# Reading a Nanobody Interface on an Insect Neuropeptide

One glutamate stands out on this target. It sits on an exposed helix, with an aspartate one turn further along and a second glutamate about a turn beyond that, so the helix offers a binder a strip of negative charge. Greasy and aromatic side chains lie close by, and a binder here has to satisfy both kinds of surface.

The target is a neuropeptide from Pentatominae, a group of stink bugs. The binder is a nanobody, a single antibody domain that makes contact mainly through three loops, CDR1, CDR2 and CDR3.

Target sequence: MFQGLSRKNMTFIERLELEFAQNYLKIHELIEKWQDTLERSRPSNLRFLDNLTTTLEYASTLLYGDLTDFKKMLDSYVAPPDGEQDVQLDALVSIWESIQPHVRVVEAAFQNIYKLL

Starting binder sequence: QVQLVQSGGGLVQAGGSLRLSCAASVRTFFFYKMGWYRQAPGKQRELVADIKSGGRANYADSGKGRFTISRDNAKNTVYLQMNRLKPEDTAVYYCHAKGFSRGGGEAWGQGTQVTVSS

The two are predicted to dock like this:
Amino acid sequence: MFQGLSRKNMTFIERLELEFAQNYLKIHELIEKWQDTLERSRPSNLRFLDNLTTTLEYASTLLYGDLTDFKKMLDSYVAPPDGEQDVQLDALVSIWESIQPHVRVVEAAFQNIYKLL
Amino acid sequence: QVQLVQSGGGLVQAGGSLRLSCAASVRTFFFYKMGWYRQAPGKQRELVADIKSGGRANYADSGKGRFTISRDNAKNTVYLQMNRLKPEDTAVYYCHAKGFSRGGGEAWGQGTQVTVSS
């Protein structure tokens, strides 16, 4: 009786919305953890990470821009009439797939910073 | 360098409300912990509230329950909604930004006067 809650029952657009929310939340959590680290540490104790954190700041800013642009496209989605090809969804899926390697790189970079602390 | 431009403020009667705004001139805004501080004549500058990139806020006791900090990362702007204002809230209010990297990460706004009359 609970089959209606499985991932197989979600439309592709609903799946993209869920994946977006999960990735967006994850990135913000990583950034907030770093902000917490800055509060607990003297600035001089973190000097050895200056180049890495500056590079990560740029990468994360670009990713955030990509996520924001993707969200705008996702919010503008309109399902096509029955029987028509969903060209807009195809584009959304392609763009989302191109964003995923960047999410993984940013996540890995944060993990590496936290290992060095 | 981050430039912070404040707006809002002014004179309001006790019990009234004001909304302060602070716009940042940086593309990396969402990495910044944003905050509001205040300084009354003869007193040290004190934290009022701050807010992290994901929206998690921290409030000083003096404004807790009356003040709300929020941010709009798309507009590079942070806000302080101040309700039920008291004469004790009279001060110059400063926007503050604390960044991700150590070297480039701290800036202050120009300050705005808030005056609460009885």

Residues are numbered sequentially along each chain, so the binder's numbers may differ from standard antibody schemes. The acidic strip is the target's E32, D36 and E39. In the starting model, the binder's K33, K52 and R56 face it, while F30 and F31 lie against the less polar surface around the target's I31.

Each effect below is judged by how a structure prediction model scores the interface; structures and outcomes alike are computed, not measured. Each round makes its replacement in the parent sequence, the best design so far.

## CDR2 and K33 along the acidic strip

The first round tested G to T at position 54, in CDR2. It is predicted to weaken binding, so the parent sequence stayed as it was. G54 has no side chain, and its backbone hydrogen-bonds to the target's E32. The model gave T54 no placement firm enough to interpret. A likely reason is size: T adds a branched side chain where the loop runs close to the helix.

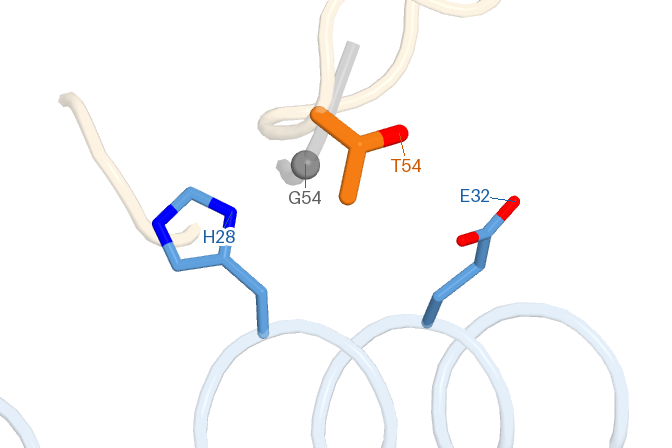
G to T at position 54, with the old side chain in gray, the new one in orange and the target's H28 and E32 in blue. Here and below, any dashes link polar atoms that lie close in one sampled model; only those that persist from model to model count as bonds in the text.

The next replacement was K to T at position 52, also in CDR2. It is computed to be unfavorable, and K52 was kept. K52 reaches across the acidic strip, resting against the target's E32 and Q35 and forming salt bridges with D36 and E39. T52 had no reliable modelled position. T is short and uncharged, so it probably cannot replace those charge pairs.

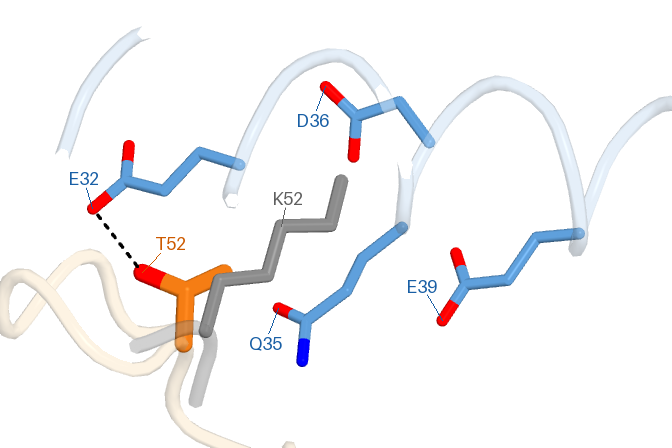
K to T at position 52, shown with the target's E32, Q35, D36 and E39.

K to R at position 52 followed. This design is predicted to bind more weakly than the parent sequence and was not carried forward. R keeps the positive charge that K52 uses with D36 and E39, yet the model could not place R52 with confidence. Charge alone therefore seems not to be enough; the bulkier, differently shaped end of R may fit less well.

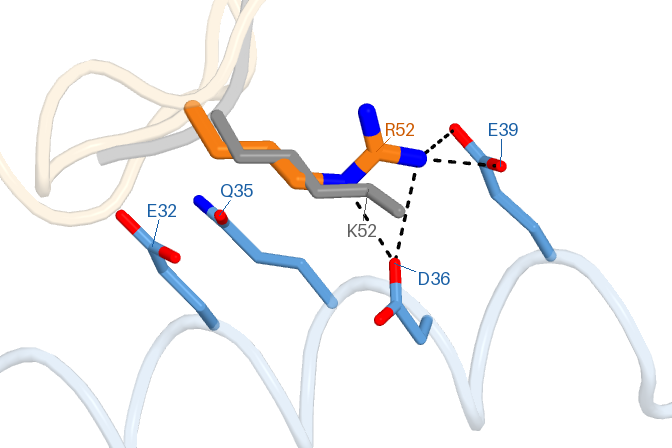
K to R at position 52, shown with the target's E32, Q35, D36 and E39.

At position 33, in CDR1, the replacement was K to D. It is predicted to be damaging, and K33 remained. K33 forms a salt bridge with the target's E39. No trustworthy pose emerged for D33, but the chemistry suggests a reason: the change puts a negative charge where a positive one had faced an acidic residue, so attraction would give way to repulsion.

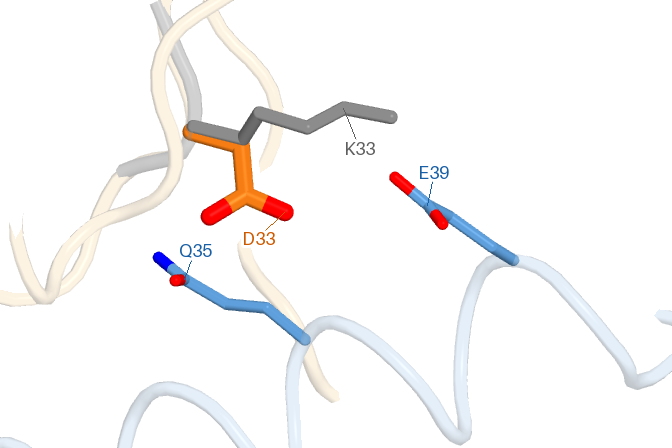
K to D at position 33, with the variant laid onto the earlier design's pose beside the target's Q35 and E39.

Position 52 came up again, this time as K to H. The change is predicted to weaken binding, leaving the parent sequence unchanged. The contacts at stake were the same: K52 against E32 and Q35, and its salt bridges with D36 and E39. H52 was not confidently placed. H is shorter than K and usually mostly uncharged near neutral pH, which makes it a doubtful substitute here.

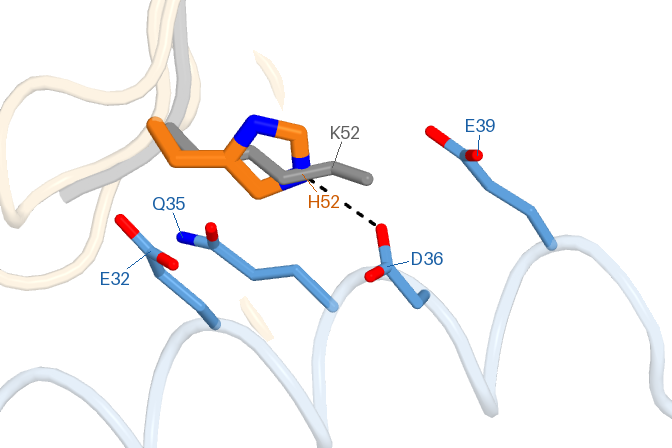
K to H at position 52, shown with the target's E32, Q35, D36 and E39.

The following round returned to position 54 with G to F. It is computed to be unfavorable, and G54 stayed. The parent's contact here was the backbone hydrogen bond to the target's E32. What F54 would touch is unclear, because its position was not resolved. As with T, the added bulk is the simplest explanation, and F adds far more of it.

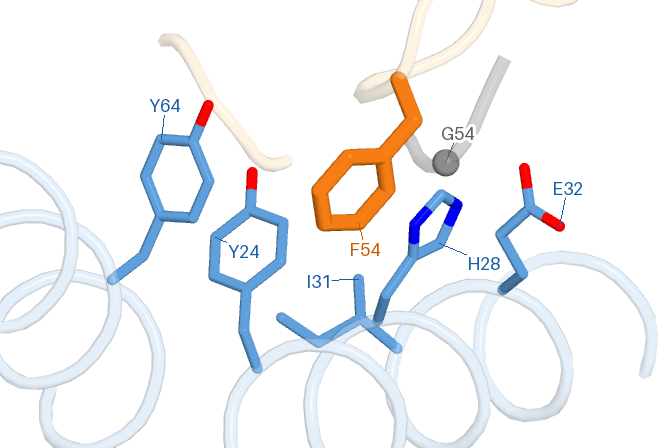
G to F at position 54, shown with the target's Y24, H28, I31, E32 and Y64.

Next door in CDR2, the replacement was G to I at position 55. Its predicted effect is damaging, so it was dropped. G55, like G54, makes a backbone hydrogen bond to the target's E32. I55 could not be placed dependably. I is bulky and greasy, and it probably crowds a spot where the loop's backbone itself meets a charged residue.

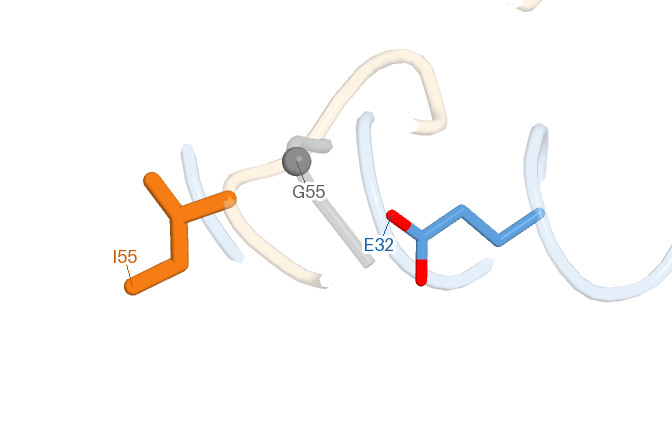
G to I at position 55, shown with the target's E32.

## The F30 and F31 pair, and S53

In CDR1, F to L was tried at position 30. It is predicted to be tolerated, with binding about the same as for the parent sequence, which kept F30. F30 lies against the target's H28, I31 and Y64; L30 still touches I31 and Y64 but loses H28. Nearby, F31 lost its backbone hydrogen bond to the target's Q35, while the side chain of S53 gained one to the same residue. L is greasy too, which may be why the swap cost little.

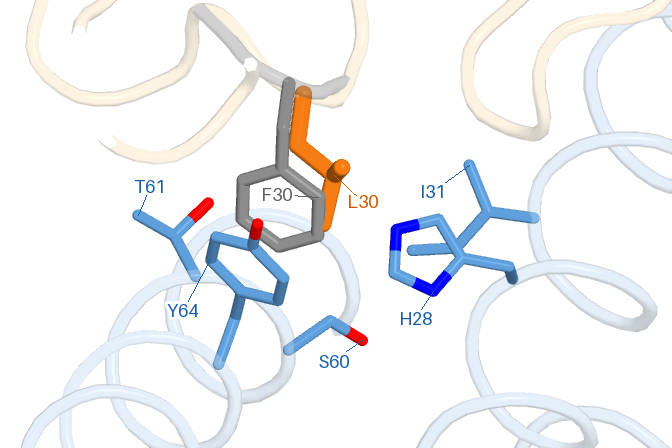
F to L at position 30, shown with the target's H28, I31, S60, T61 and Y64.

The next round placed F in CDR2, with S to F at position 53. This is predicted to bind more weakly than the parent sequence and was not kept. S53 is small, and its backbone hydrogen-bonds to the target's Q35. F53 came without a dependable pose. A large aromatic ring probably has too little room at this point in the loop.

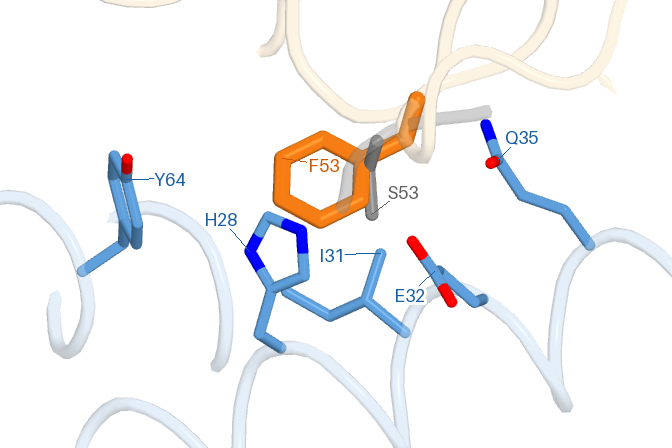
S to F at position 53, shown with the target's H28, I31, E32, Q35 and Y64.

S to R at the same position was then tested. It too is predicted to be damaging, and S53 was retained. With E32 nearby, a positive charge might look attractive, but the model settled on no clear placement for R53. Whatever the charge could offer, it did not make up for the loss, and the length of R may be the problem, as bulk may be for F.

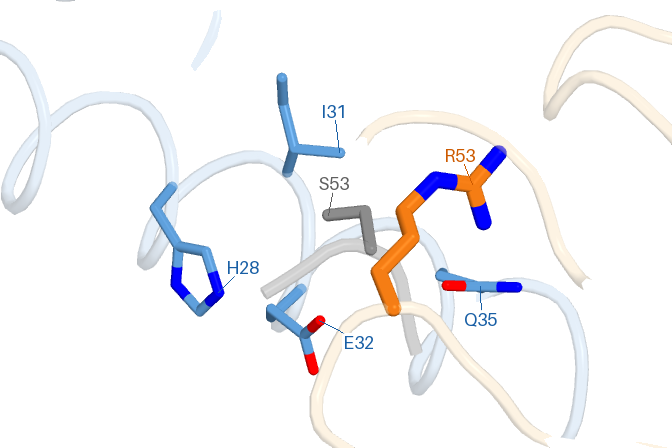
S to R at position 53, shown with the target's H28, I31, E32 and Q35.

## CDR3 beside the target's D50

Position 102 lies in CDR3, where the replacement was R to K. It is predicted to strengthen binding and was carried forward, so the parent sequence now had K102. R102 had rested against the target's P43, L46 and R47 and formed a salt bridge with the target's D50, but it also sat close to the like charge of R47. K102 gave up those side-chain contacts and hydrogen-bonds to D50 through its backbone. Elsewhere, S53 and N73 gained side-chain hydrogen bonds to Q35 and H28, and F100 shifted from E57 toward Q35. Relief from the crowding of like charges near R47 may have helped, though the contacts do not settle the matter.

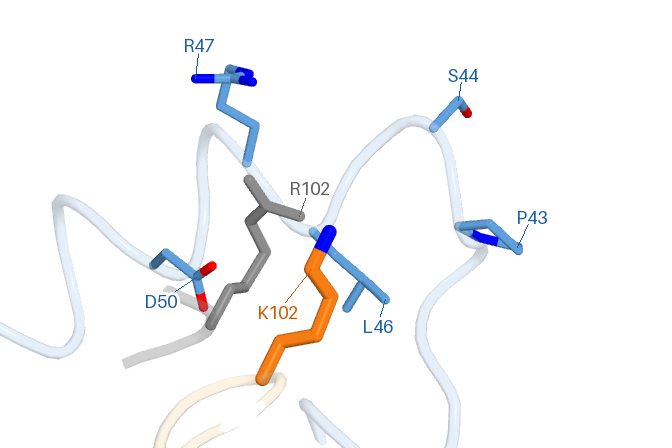
R to K at position 102, shown with the target's P43, S44, L46, R47 and D50.

## The CDR2 turn in the K102 background

K to T at position 52 was now repeated in the new parent sequence. It is predicted to weaken binding greatly, and K52 stayed. The lysine still touched E32 and Q35 and paired with D36 and E39, and T52 again had no settled position. The reason proposed earlier still fits: T offers neither the reach nor the charge.

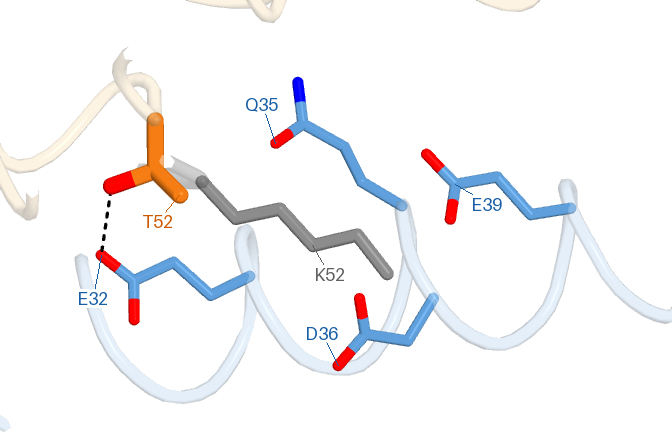
K to T at position 52 in the K102 background, shown with the target's E32, Q35, D36 and E39.

At position 55, G to L came next. The computed effect is strongly unfavorable, and the parent sequence kept G55. Here too the backbone hydrogen bond to E32 was the contact at risk, and L55 was left without a clear pose. L branches further from the backbone than I does, but it is just as bulky, which again points to a lack of space.

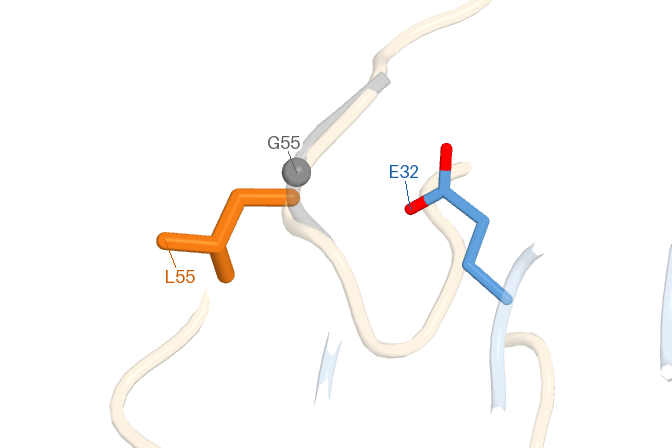
G to L at position 55, shown with the target's E32.

G to A at position 54 was the next replacement. It is predicted to be advantageous, and A54 joined K102 in the parent sequence. The backbone hydrogen bond to the target's E32 remained, and the new methyl group sits against H28, E29 and E32. A is the smallest step up from G, so it probably fills a little space without the crowding suspected for T and F.

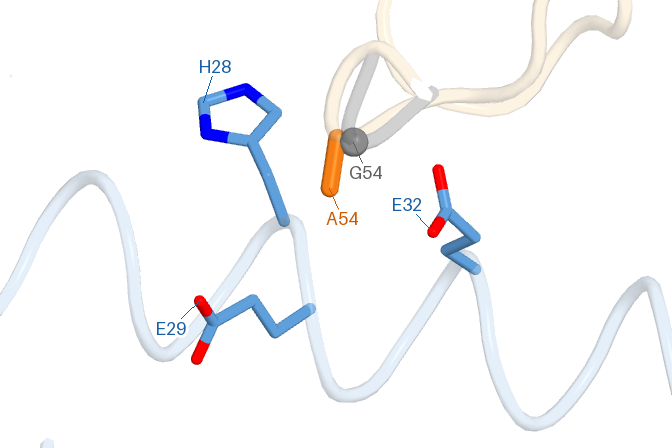
G to A at position 54, shown with the target's H28, E29 and E32.

## CDR1 against the target's I31 and Y64

In CDR1, F to I was tested at position 30. The result is predicted to bind more weakly, and F30 stayed. In this parent sequence F30 touched the target's I31, S60, T61 and Y64; I30 kept only I31 and Y64. F31 also lost its contacts with T53 and L56 while gaining S60. Size alone is a poor explanation, since L is as small as I and was tolerated in an earlier parent sequence. The branch of I close to the backbone may suit the site less well.

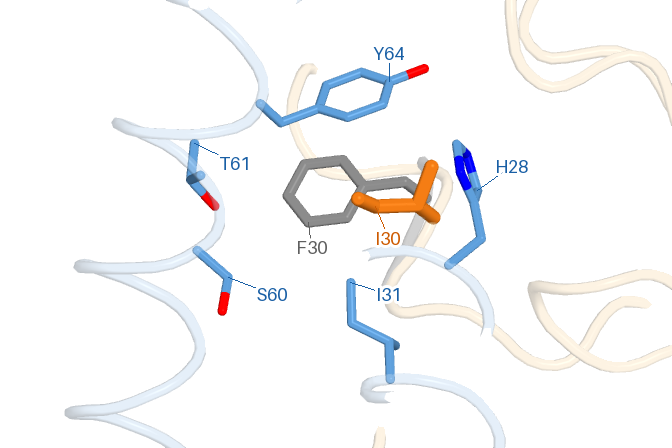
F to I at position 30, shown with the target's H28, I31, S60, T61 and Y64.

The neighboring position, 31, then changed from F to L. This is predicted to strengthen binding, and L31 was carried forward with A54 and K102. F31 had touched the target's I31, T53, L56 and E57, with a backbone hydrogen bond to Q35. L31 keeps that bond and the contacts with I31 and E57, but not those with T53 and L56. F30 gained I27, while T28 lost its contacts with E57 and T61. On balance the listed contacts do not explain the gain.

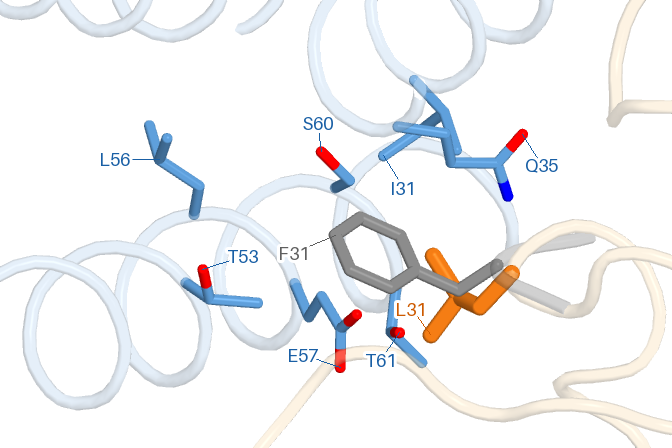
F to L at position 31, shown with the target's I31, Q35, T53, L56, E57, S60 and T61.

R to Y at position 27, at the start of CDR1, was tried next. It is predicted to be tolerated, with no clear change in binding, and R27 was kept. R27 had only slight contact with the target's Y64. Y27 lies against T61 and Y64, and its side chain hydrogen-bonds to the backbone of G65. These added contacts brought no predicted benefit, and the model does not show why.

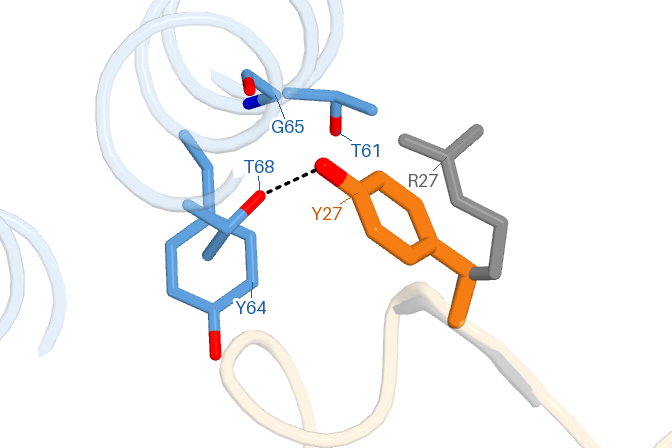
R to Y at position 27, shown with the target's T61, Y64, G65 and T68.

## R56 at the end of the acidic strip

At position 56, in CDR2, the replacement was R to K. Binding is predicted to be essentially unchanged, so R56 remained. R56 forms salt bridges with the target's E32 and D36, rests against E32 and hydrogen-bonds to it through the backbone. K56 keeps all of this except the salt bridge with E32. The positive charge common to both residues probably accounts for the similar result.

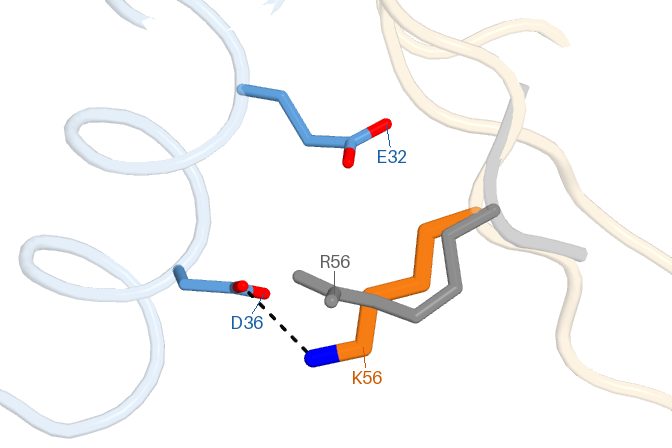
R to K at position 56, shown with the target's E32 and D36.

## The resulting design

The best design carries L31, A54 and K102, and is predicted to bind far more tightly than the starting sequence.

Final binder sequence: QVQLVQSGGGLVQAGGSLRLSCAASVRTFFLYKMGWYRQAPGKQRELVADIKSAGRANYADSGKGRFTISRDNAKNTVYLQMNRLKPEDTAVYYCHAKGFSKGGGEAWGQGTQVTVSS

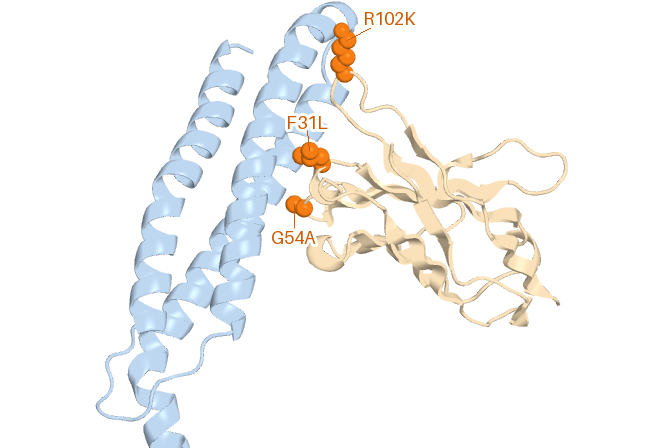
The whole final complex, with the target in pale blue, the binder in pale orange and the side chains that differ from the start as orange spheres.

## What this target wants from a binder

The predictions favor positive charge along the acidic strip. K52, facing D36 and E39, is the most demanding position: T, H and even R were all unfavorable, so K itself appears to matter. K33, facing E39, should not become acidic, though only D was tried there. At position 56, R and K look interchangeable.

The CDR2 turn beside E32 wants small residues. G55 did not accept I or L, and S53 did not accept F or R. Position 54 favored A, while T and F were unfavorable in the earlier parent sequence. Large side chains are best avoided throughout this turn.

Against I31 and Y64, position 30 suits F, with L tolerated and I unfavorable. Position 31 favored L over F. At position 102, near the target's D50 and R47, K was favored over R. The reasons for these last two preferences remain uncertain. Position 27 tolerated Y without gain, a reminder that extra modelled contacts do not guarantee a better prediction.

Other residues in the final model, such as N73 beside H28 and F100 beside Q35, L38 and E39, were never varied, so their importance is still open. Whether any of these designs binds the real protein is unknown.